# Tuning a nanobody against a YwqK family antitoxin

The target is a YwqK family antitoxin, or possibly one domain of it, from an unclassified Candidatus Margulisiibacteriota bacterium. The binder is a nanobody whose starting design has no reliably predicted position on the target.

Target: MKQSTEEKIDGIHKEYHNNGALKSETTYKNGRVDGVTKEYDKDAQLIKEVPYKNAVKEGLCKYYFDNGNVRAEVAYQKNRQNGIGRMYNELGELKAEASWKNGKLDGVYKEYHTGGVIHFIDLYKNGIKVNHEVHNQNG

Starting nanobody: QVQLVESGGGLVQAGGSLRLSCAASGSPFSAFAMGWYRQAPGKQRELVAAINIDDDIKYADSVKGRFTLSRDNAKNTVYLQMNSLKPEDTAVYYCNVESTDEYWGQGTQVTVSS

In silico complex, binder last:
Amino acid sequence: MKQSTEEKIDGIHKEYHNNGALKSETTYKNGRVDGVTKEYDKDAQLIKEVPYKNAVKEGLCKYYFDNGNVRAEVAYQKNRQNGIGRMYNELGELKAEASWKNGKLDGVYKEYHTGGVIHFIDLYKNGIKVNHEVHNQNG
Amino acid sequence: QVQLVESGGGLVQAGGSLRLSCAASGSPFSAFAMGWYRQAPGKQRELVAAINIDDDIKYADSVKGRFTLSRDNAKNTVYLQMNSLKPEDTAVYYCNVESTDEYWGQGTQVTVSS
Repeated sequence: MKQSTEEKIDGIHKEYHNNGALKSETTYKNGRVDGVTKEYDKDAQLIKEVPYKNAVKEGLCKYYFDNGNVRAEVAYQKNRQNGIGRMYNELGELKAEASWKNGKLDGVYKEYHTGGVIHFIDLYKNGIKVNHEVHNQNG
Repeated sequence: QVQLVESGGGLVQAGGSLRLSCAASGSPFSAFAMGWYRQAPGKQRELVAAINIDDDIKYADSVKGRFTLSRDNAKNTVYLQMNSLKPEDTAVYYCNVESTDEYWGQGTQVTVSS
């Protein structure tokens, strides 16, 4: 009796855009996505890296602007945002840092002015803002 | 502090089109999940369309094939292209960041006449 023929052989599997450029690389282990999946746009620029373990998102995802700079870092555990997330502008400056638990904001949330000076701090509990503290920028 | 500004509403004949914009200011948080919601008079607010950080998009069944959500990450802006509009699409349209439950602006009125 034959097993399903849809299982993937271990290693990197590639997909391509209609123009022939690499679209994605997905790592399989034991028939399941396991390892870092990379996705590229039609100009061959890396747009995201997603770590998987046993077919679920697990670890730090990275997302990129067209210029190659990091746009966002998002921590996942079992397909849900969990841990510290960071957002950047196109110049690579940190603009926000957020604490996530089970897909919701939970803990400290910070936003920054240009130059890394804190703009404000929020405290979240289960997706609900419970405190807000504004820090004025001094020249 | 994130501010969301909706624009692009108006009066349009049935079958027409409108394009809504939602600009986020004060932060590059358009990389979070963002969505459009609508509320007709006397009705509950409902999800219309949402986009997550992976650019995965979901639509309410009533708008699939007619509405298109897109995002410009450099401008911290999401757009809702509304085609083939029907009178039942009449509502105030709001954008929101899905990761918080409490941030709602004034919205933008869309009115579709028969």

Every structure here, and every gain, loss or tie, is computed rather than measured. Numbering runs sequentially along each chain, with no antibody scheme. All replacements are in the nanobody, and each mutant is built on and compared with the template, the best design so far.

## 1. F29W and D54Y

F29W enlarges a CDR1 ring, and D54Y trades a CDR2 acid for an aromatic. Neither original residue has a known partner.

For this variant, the interface is predicted to bind worse. Its placement stays uncertain, so no contact explains the decline.

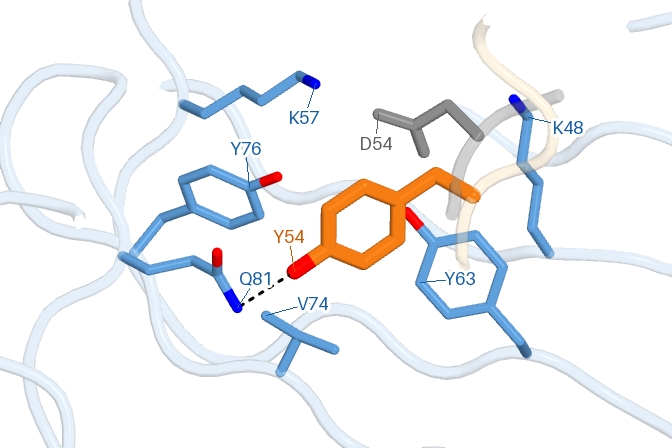
D54Y near target K48, K57, Y63 and Y76, with the old side chain gray, the new one orange and target residues blue. Here and below, any dashes link polar atoms that lie close in one sampled model; the text counts only contacts that most of the models share.

## 2. D54R and T100S

D54R reverses a charge, while T100S removes a methyl group in CDR3. The template's contacts at both sites are unknown.

This mutant should bind less avidly than the template. It also lacks a dependable pose, leaving the cause open.

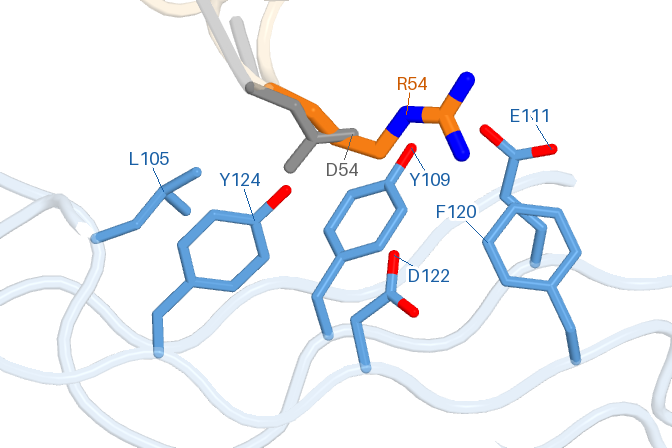
D54R near target Y109, E111 and D122, with the old binder overlaid on the new pose.

## 3. F32L, D54I and S99R

CDR1 loses a ring, CDR2 swaps its acid for a hydrophobe, and CDR3 gains a positive charge, all at positions without established contacts.

Predicted binding under these replacements is impaired. No trustworthy interface emerges to show which is responsible.

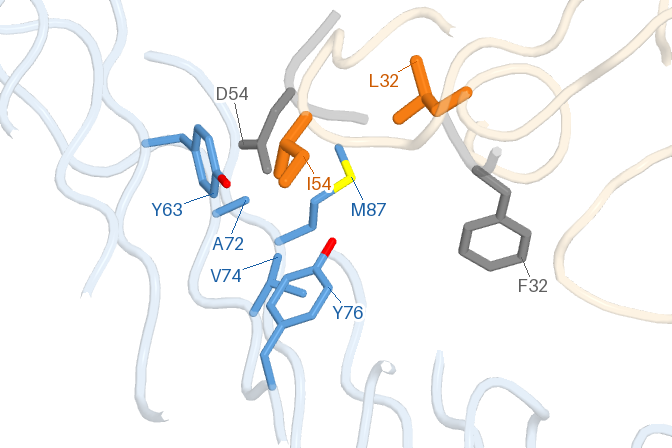
D54I and F32L near target Y63, V74 and M87, with the old binder overlaid on the new pose.

## 4. S27T

This replacement keeps a hydroxyl and adds a methyl group to S27, a CDR1 residue with no assigned partner.

Here's the takeaway for S27T: computed binding holds about steady. T27 hydrogen-bonds to target E111, but that brings no clear advantage, and the starting design remains the template.

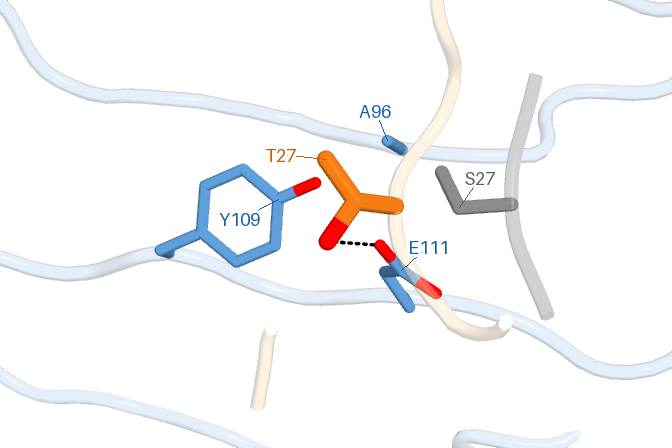
S27T beside target A96, Y109 and E111.

## 5. G26K, F29T and D54Q

CDR1 gains a lysine and loses a ring, while a neutral amide replaces the CDR2 acid. What the old residues touch is unresolved.

Note: this combination is expected to weaken the complex. The nanobody still does not settle, so contacts offer no explanation.

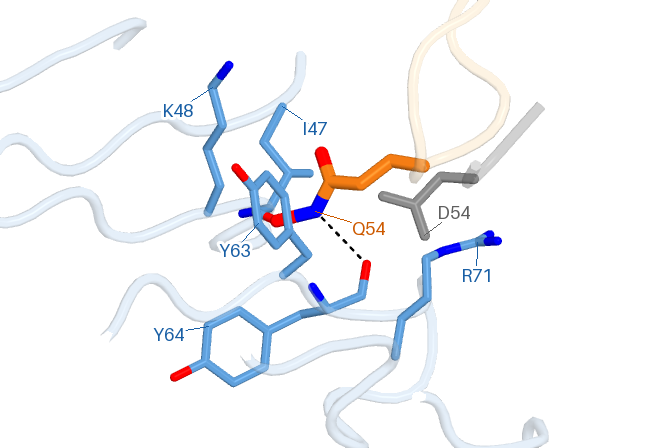
D54Q near target K48, Y63 and R71, with the old binder overlaid on the new pose.

## 6. P28S, A31G and D101E

P28S and A31G loosen the CDR1 backbone, and D101E lengthens a CDR3 acid. None of the three has a defined contact beforehand.

For this variant, the interface is predicted to bind better, and it becomes the template. A credible pose appears: S28 hydrogen-bonds to target E111, E101 forms a salt bridge with target K129, and G31 has no lasting partner. A more pliable loop and a longer acid may help the nanobody seat itself, though their contributions cannot be separated.

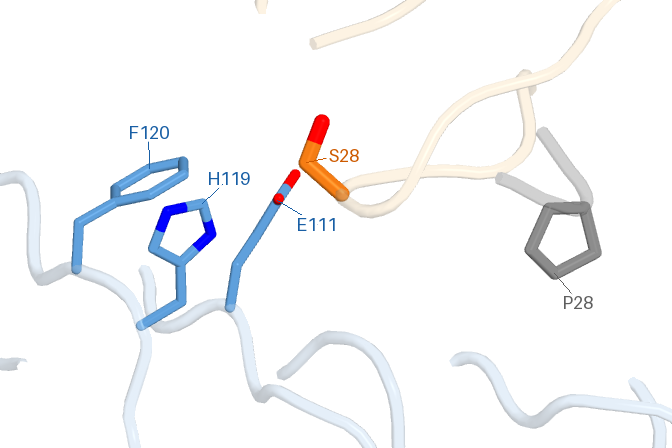
P28S near target E111, H119 and F120, with the old binder overlaid on the new pose.

## 7. S27V, F29L and G31R

All three lie in CDR1. S27 and G31 make no consistent contact, whereas F29 rests against target M87, A96 and Y109.

This mutant should bind far less avidly than the template. The defined pose is lost. Leucine may cover the hydrophobic patch less well than a flat ring, or arginine may crowd the space that glycine leaves.

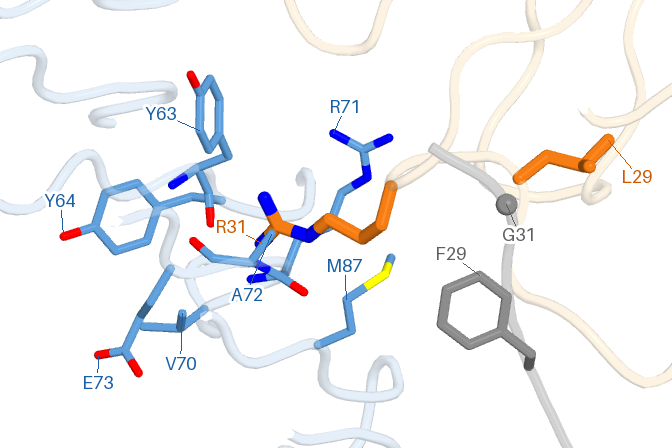
G31R and F29L near target Y63, R71 and M87, with the mutant overlaid on the earlier pose.

## 8. D54E

In CDR2, D54 forms a salt bridge with target K57 and a hydrogen bond with target Y63. Glutamate extends the same charge by one carbon.

Predicted binding under D54E is improved, and the replacement is carried forward. E54 keeps the salt bridge, lies against target Y63 and Y76, and hydrogen-bonds to Y76 and, through backbone, to target K48. Binder I53 moves from target Y63 to target A72 and M87, while binder T100 meets target Y124. In this template, the extra reach probably lets the acid engage more of its lysine and tyrosine surroundings.

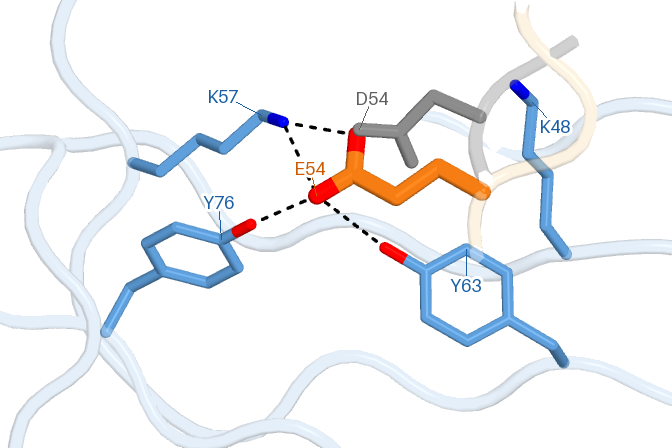
D54E among target K48, K57, Y63 and Y76.

## 9. S28R and G31L

Both replacements add bulk to CDR1, where S28 only grazes target K95 and E111, and G31 just brushes target M87.

Here's the takeaway for this pair: computed binding deteriorates sharply. The nanobody no longer docks convincingly. Light contact need not mean spare room, and either larger side chain could push the loop away.

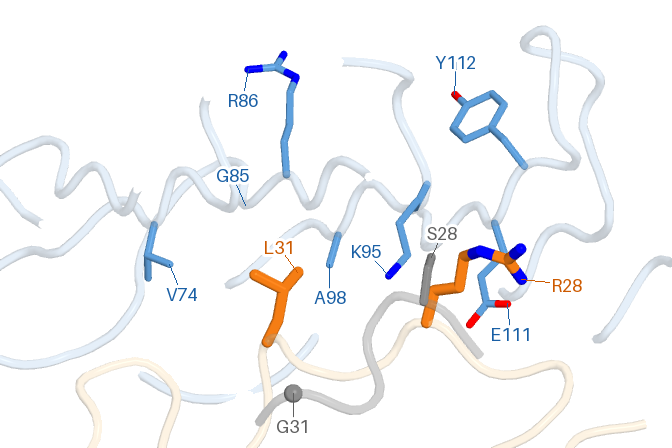
S28R and G31L near target V74, K95 and E111.

## 10. S28I, F32L and I53L

S28 skims target K95 and E111, and F32 leans on target W100. In CDR2, I53 touches target A72, V74 and M87 and makes a backbone hydrogen bond with target R71.

Note: these replacements are expected to weaken the complex greatly. No reliable pose survives. All the new residues are hydrophobic, so the loss may reflect shape: even moving a branch point, as I53L does, can disturb close packing.

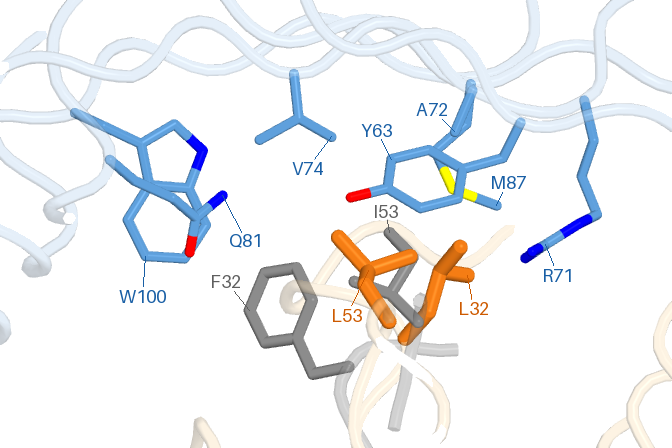
I53L and F32L near target A72, V74, M87 and W100.

## 11. S27A and G31R

In the current template, S27 hydrogen-bonds to target E111, and G31 sits at the edge of target M87.

For this variant, the interface is predicted to bind much worse. Its placement becomes uncertain. The missing hydroxyl may matter, but a similar collapse in mutants 7 and 9 points toward bulk at position 31.

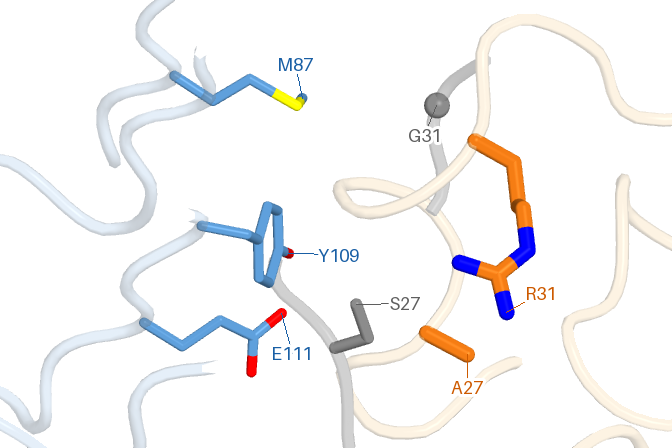
G31R and S27A near target M87, Y109 and E111, with the mutant overlaid on the earlier pose.

## 12. F32Y and E101F

F32Y adds a hydroxyl to the ring that touches target W100. E101F replaces the acid paired with target K129.

This mutant should bind less avidly than the template. It adopts a different pose, with Y32 lacking a steady partner and F101 against target V74, G85, M87, A98 and W100. That hydrophobic contact apparently does not make up for abandoning the earlier arrangement and its salt bridge.

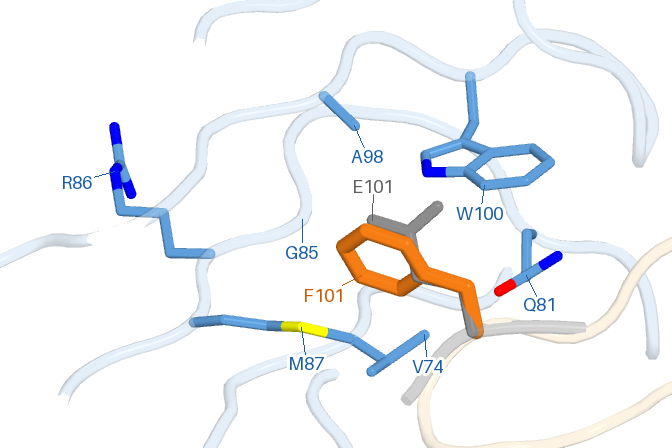
E101F near target V74, M87, A98 and W100, with the old binder overlaid on the new pose.

## 13. E98K, S99R and T100A

These replacements make CDR3 more positive and trim one side chain. E98 and S99 have no regular partners, while T100 contacts target L105, Y109 and Y124.

Predicted binding under this trio is improved, making it the new template. R99 forms a salt bridge with target E111, A100 retains both tyrosines, and K98 stays unengaged. As the pose shifts, binder F29 reaches target K95, binder G31 gains a backbone hydrogen bond with target R71, and binder F32 moves from target W100 to M87.

The new charge pair is a plausible cause. However, S99R also appears in the unsuccessful mutant 3, so any benefit probably depends on context.

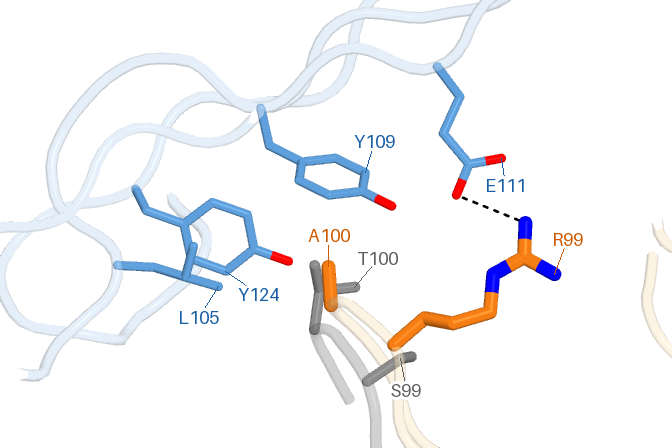
T100A and S99R beside target L105, Y109, E111 and Y124.

## 14. S28V, G31A and E54D

S28 lightly touches target N89 and K95, and G31 has its backbone bond to target R71. E54 engages target K48, K57, Y63 and Y76.

Here's the takeaway for this set: computed binding deteriorates. The pose shifts, leaving V28 without a stable contact and A31 just grazing target M87. D54 keeps target K48, K57 and Y63 but loses Y76. Target R71 loses its bonds to binder residues 31, I53 and D55, which may account for the decline.

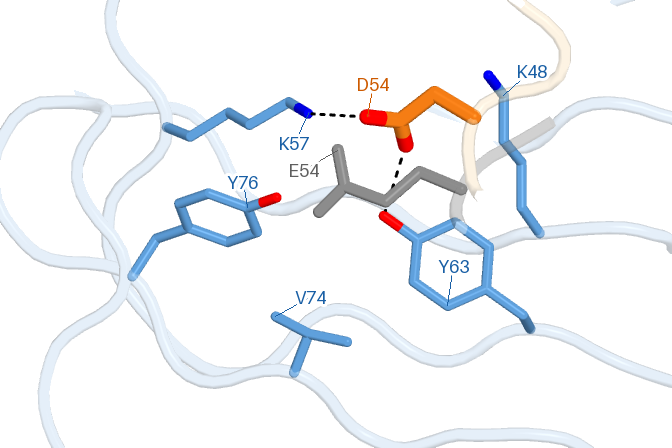
E54D among target K48, K57, Y63 and Y76.

## 15. F29H, F32L and I53L

F29 nestles among target M87, N89, K95, A96 and E111. F32 also touches target M87, as does I53, which additionally contacts target V74 and R71.

Note: this combination is expected to weaken the complex severely. The pose is no longer dependable. A smaller, polar ring at 29 and two reshaped hydrophobes probably undo the packing around target M87.

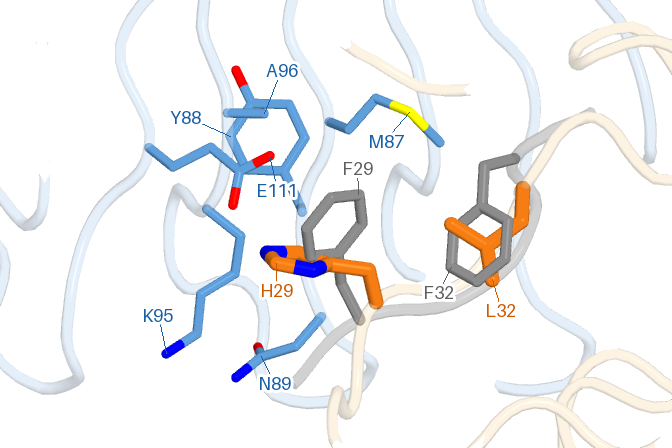
F29H and F32L near target M87, K95 and A96, with the mutant overlaid on the earlier pose.

## 16. F32P and E54D

F32P puts a rigid proline where a phenyl ring meets target M87. E54D shortens the acid that engages target K48, K57, Y63 and Y76.

For this variant, the interface is predicted to bind better, and both replacements are kept. P32 still touches target M87. D54 gives up target Y76 but now forms salt bridges with both lysines. Binder I53 returns to target Y63, and the framework gains contacts with target R71 and E90.

Proline may brace CDR1 in a way that suits the shorter acid, although neither replacement is tested alone here. The result also suggests that the CDR1 changes, more than E54D, hurt mutant 14.

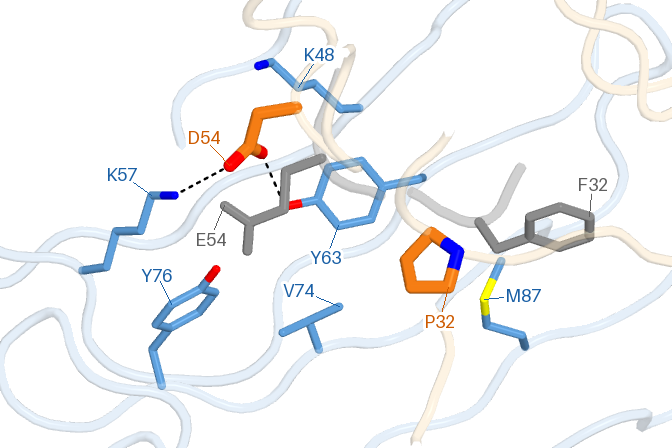
E54D and F32P near target K48, K57, Y63 and M87.

## What this target wants

Mutant 16 is the best design overall, with a confidently modelled interface and predicted binding far better than the start. It carries P28S, A31G, F32P, E98K, S99R, T100A and D101E, with position 54 back at aspartate.

Final nanobody: QVQLVESGGGLVQAGGSLRLSCAASGSSFSGPAMGWYRQAPGKQRELVAAINIDDDIKYADSVKGRFTLSRDNAKNTVYLQMNSLKPEDTAVYYCNVKRAEEYWGQGTQVTVSS

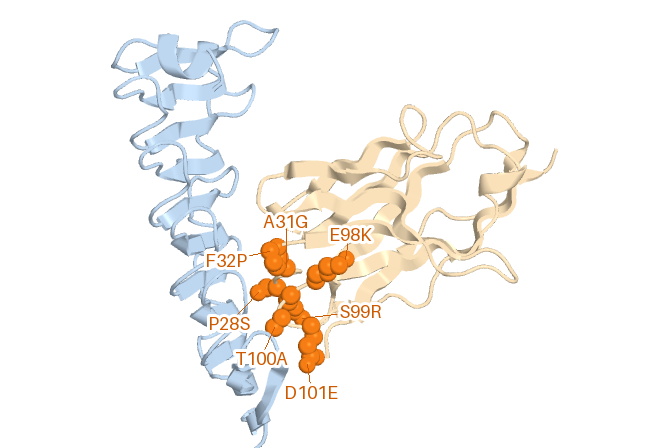
The final complex, with the target pale blue, the binder pale orange and side chains that differ from the start as orange spheres.

The predictions favor hydrophobic cover on the target's strands: F29 over target M87, K95 and A96, P32 against target M87, I53 against target Y63, and a small A100 against target Y109 and Y124. In the framework, binder N73 meets target F65 and R71, and binder A74 meets target E90.

They also favor matched charges: an acid at 54 for target K48 and K57, arginine at 99 for target E111, and glutamate at 101 for target K129. The better acid length at 54 seems to depend on the neighboring loops. Possible repulsions remain between binder R71 and target R71, and between binder E101 and target D122.

The predictions argue against bulk at binder positions 28 and 31, replacing F29, leucine at 32 or 53, and removing the acid at 54 or 101. These warnings all come from combined replacements, so each is a trend that no single change confirms.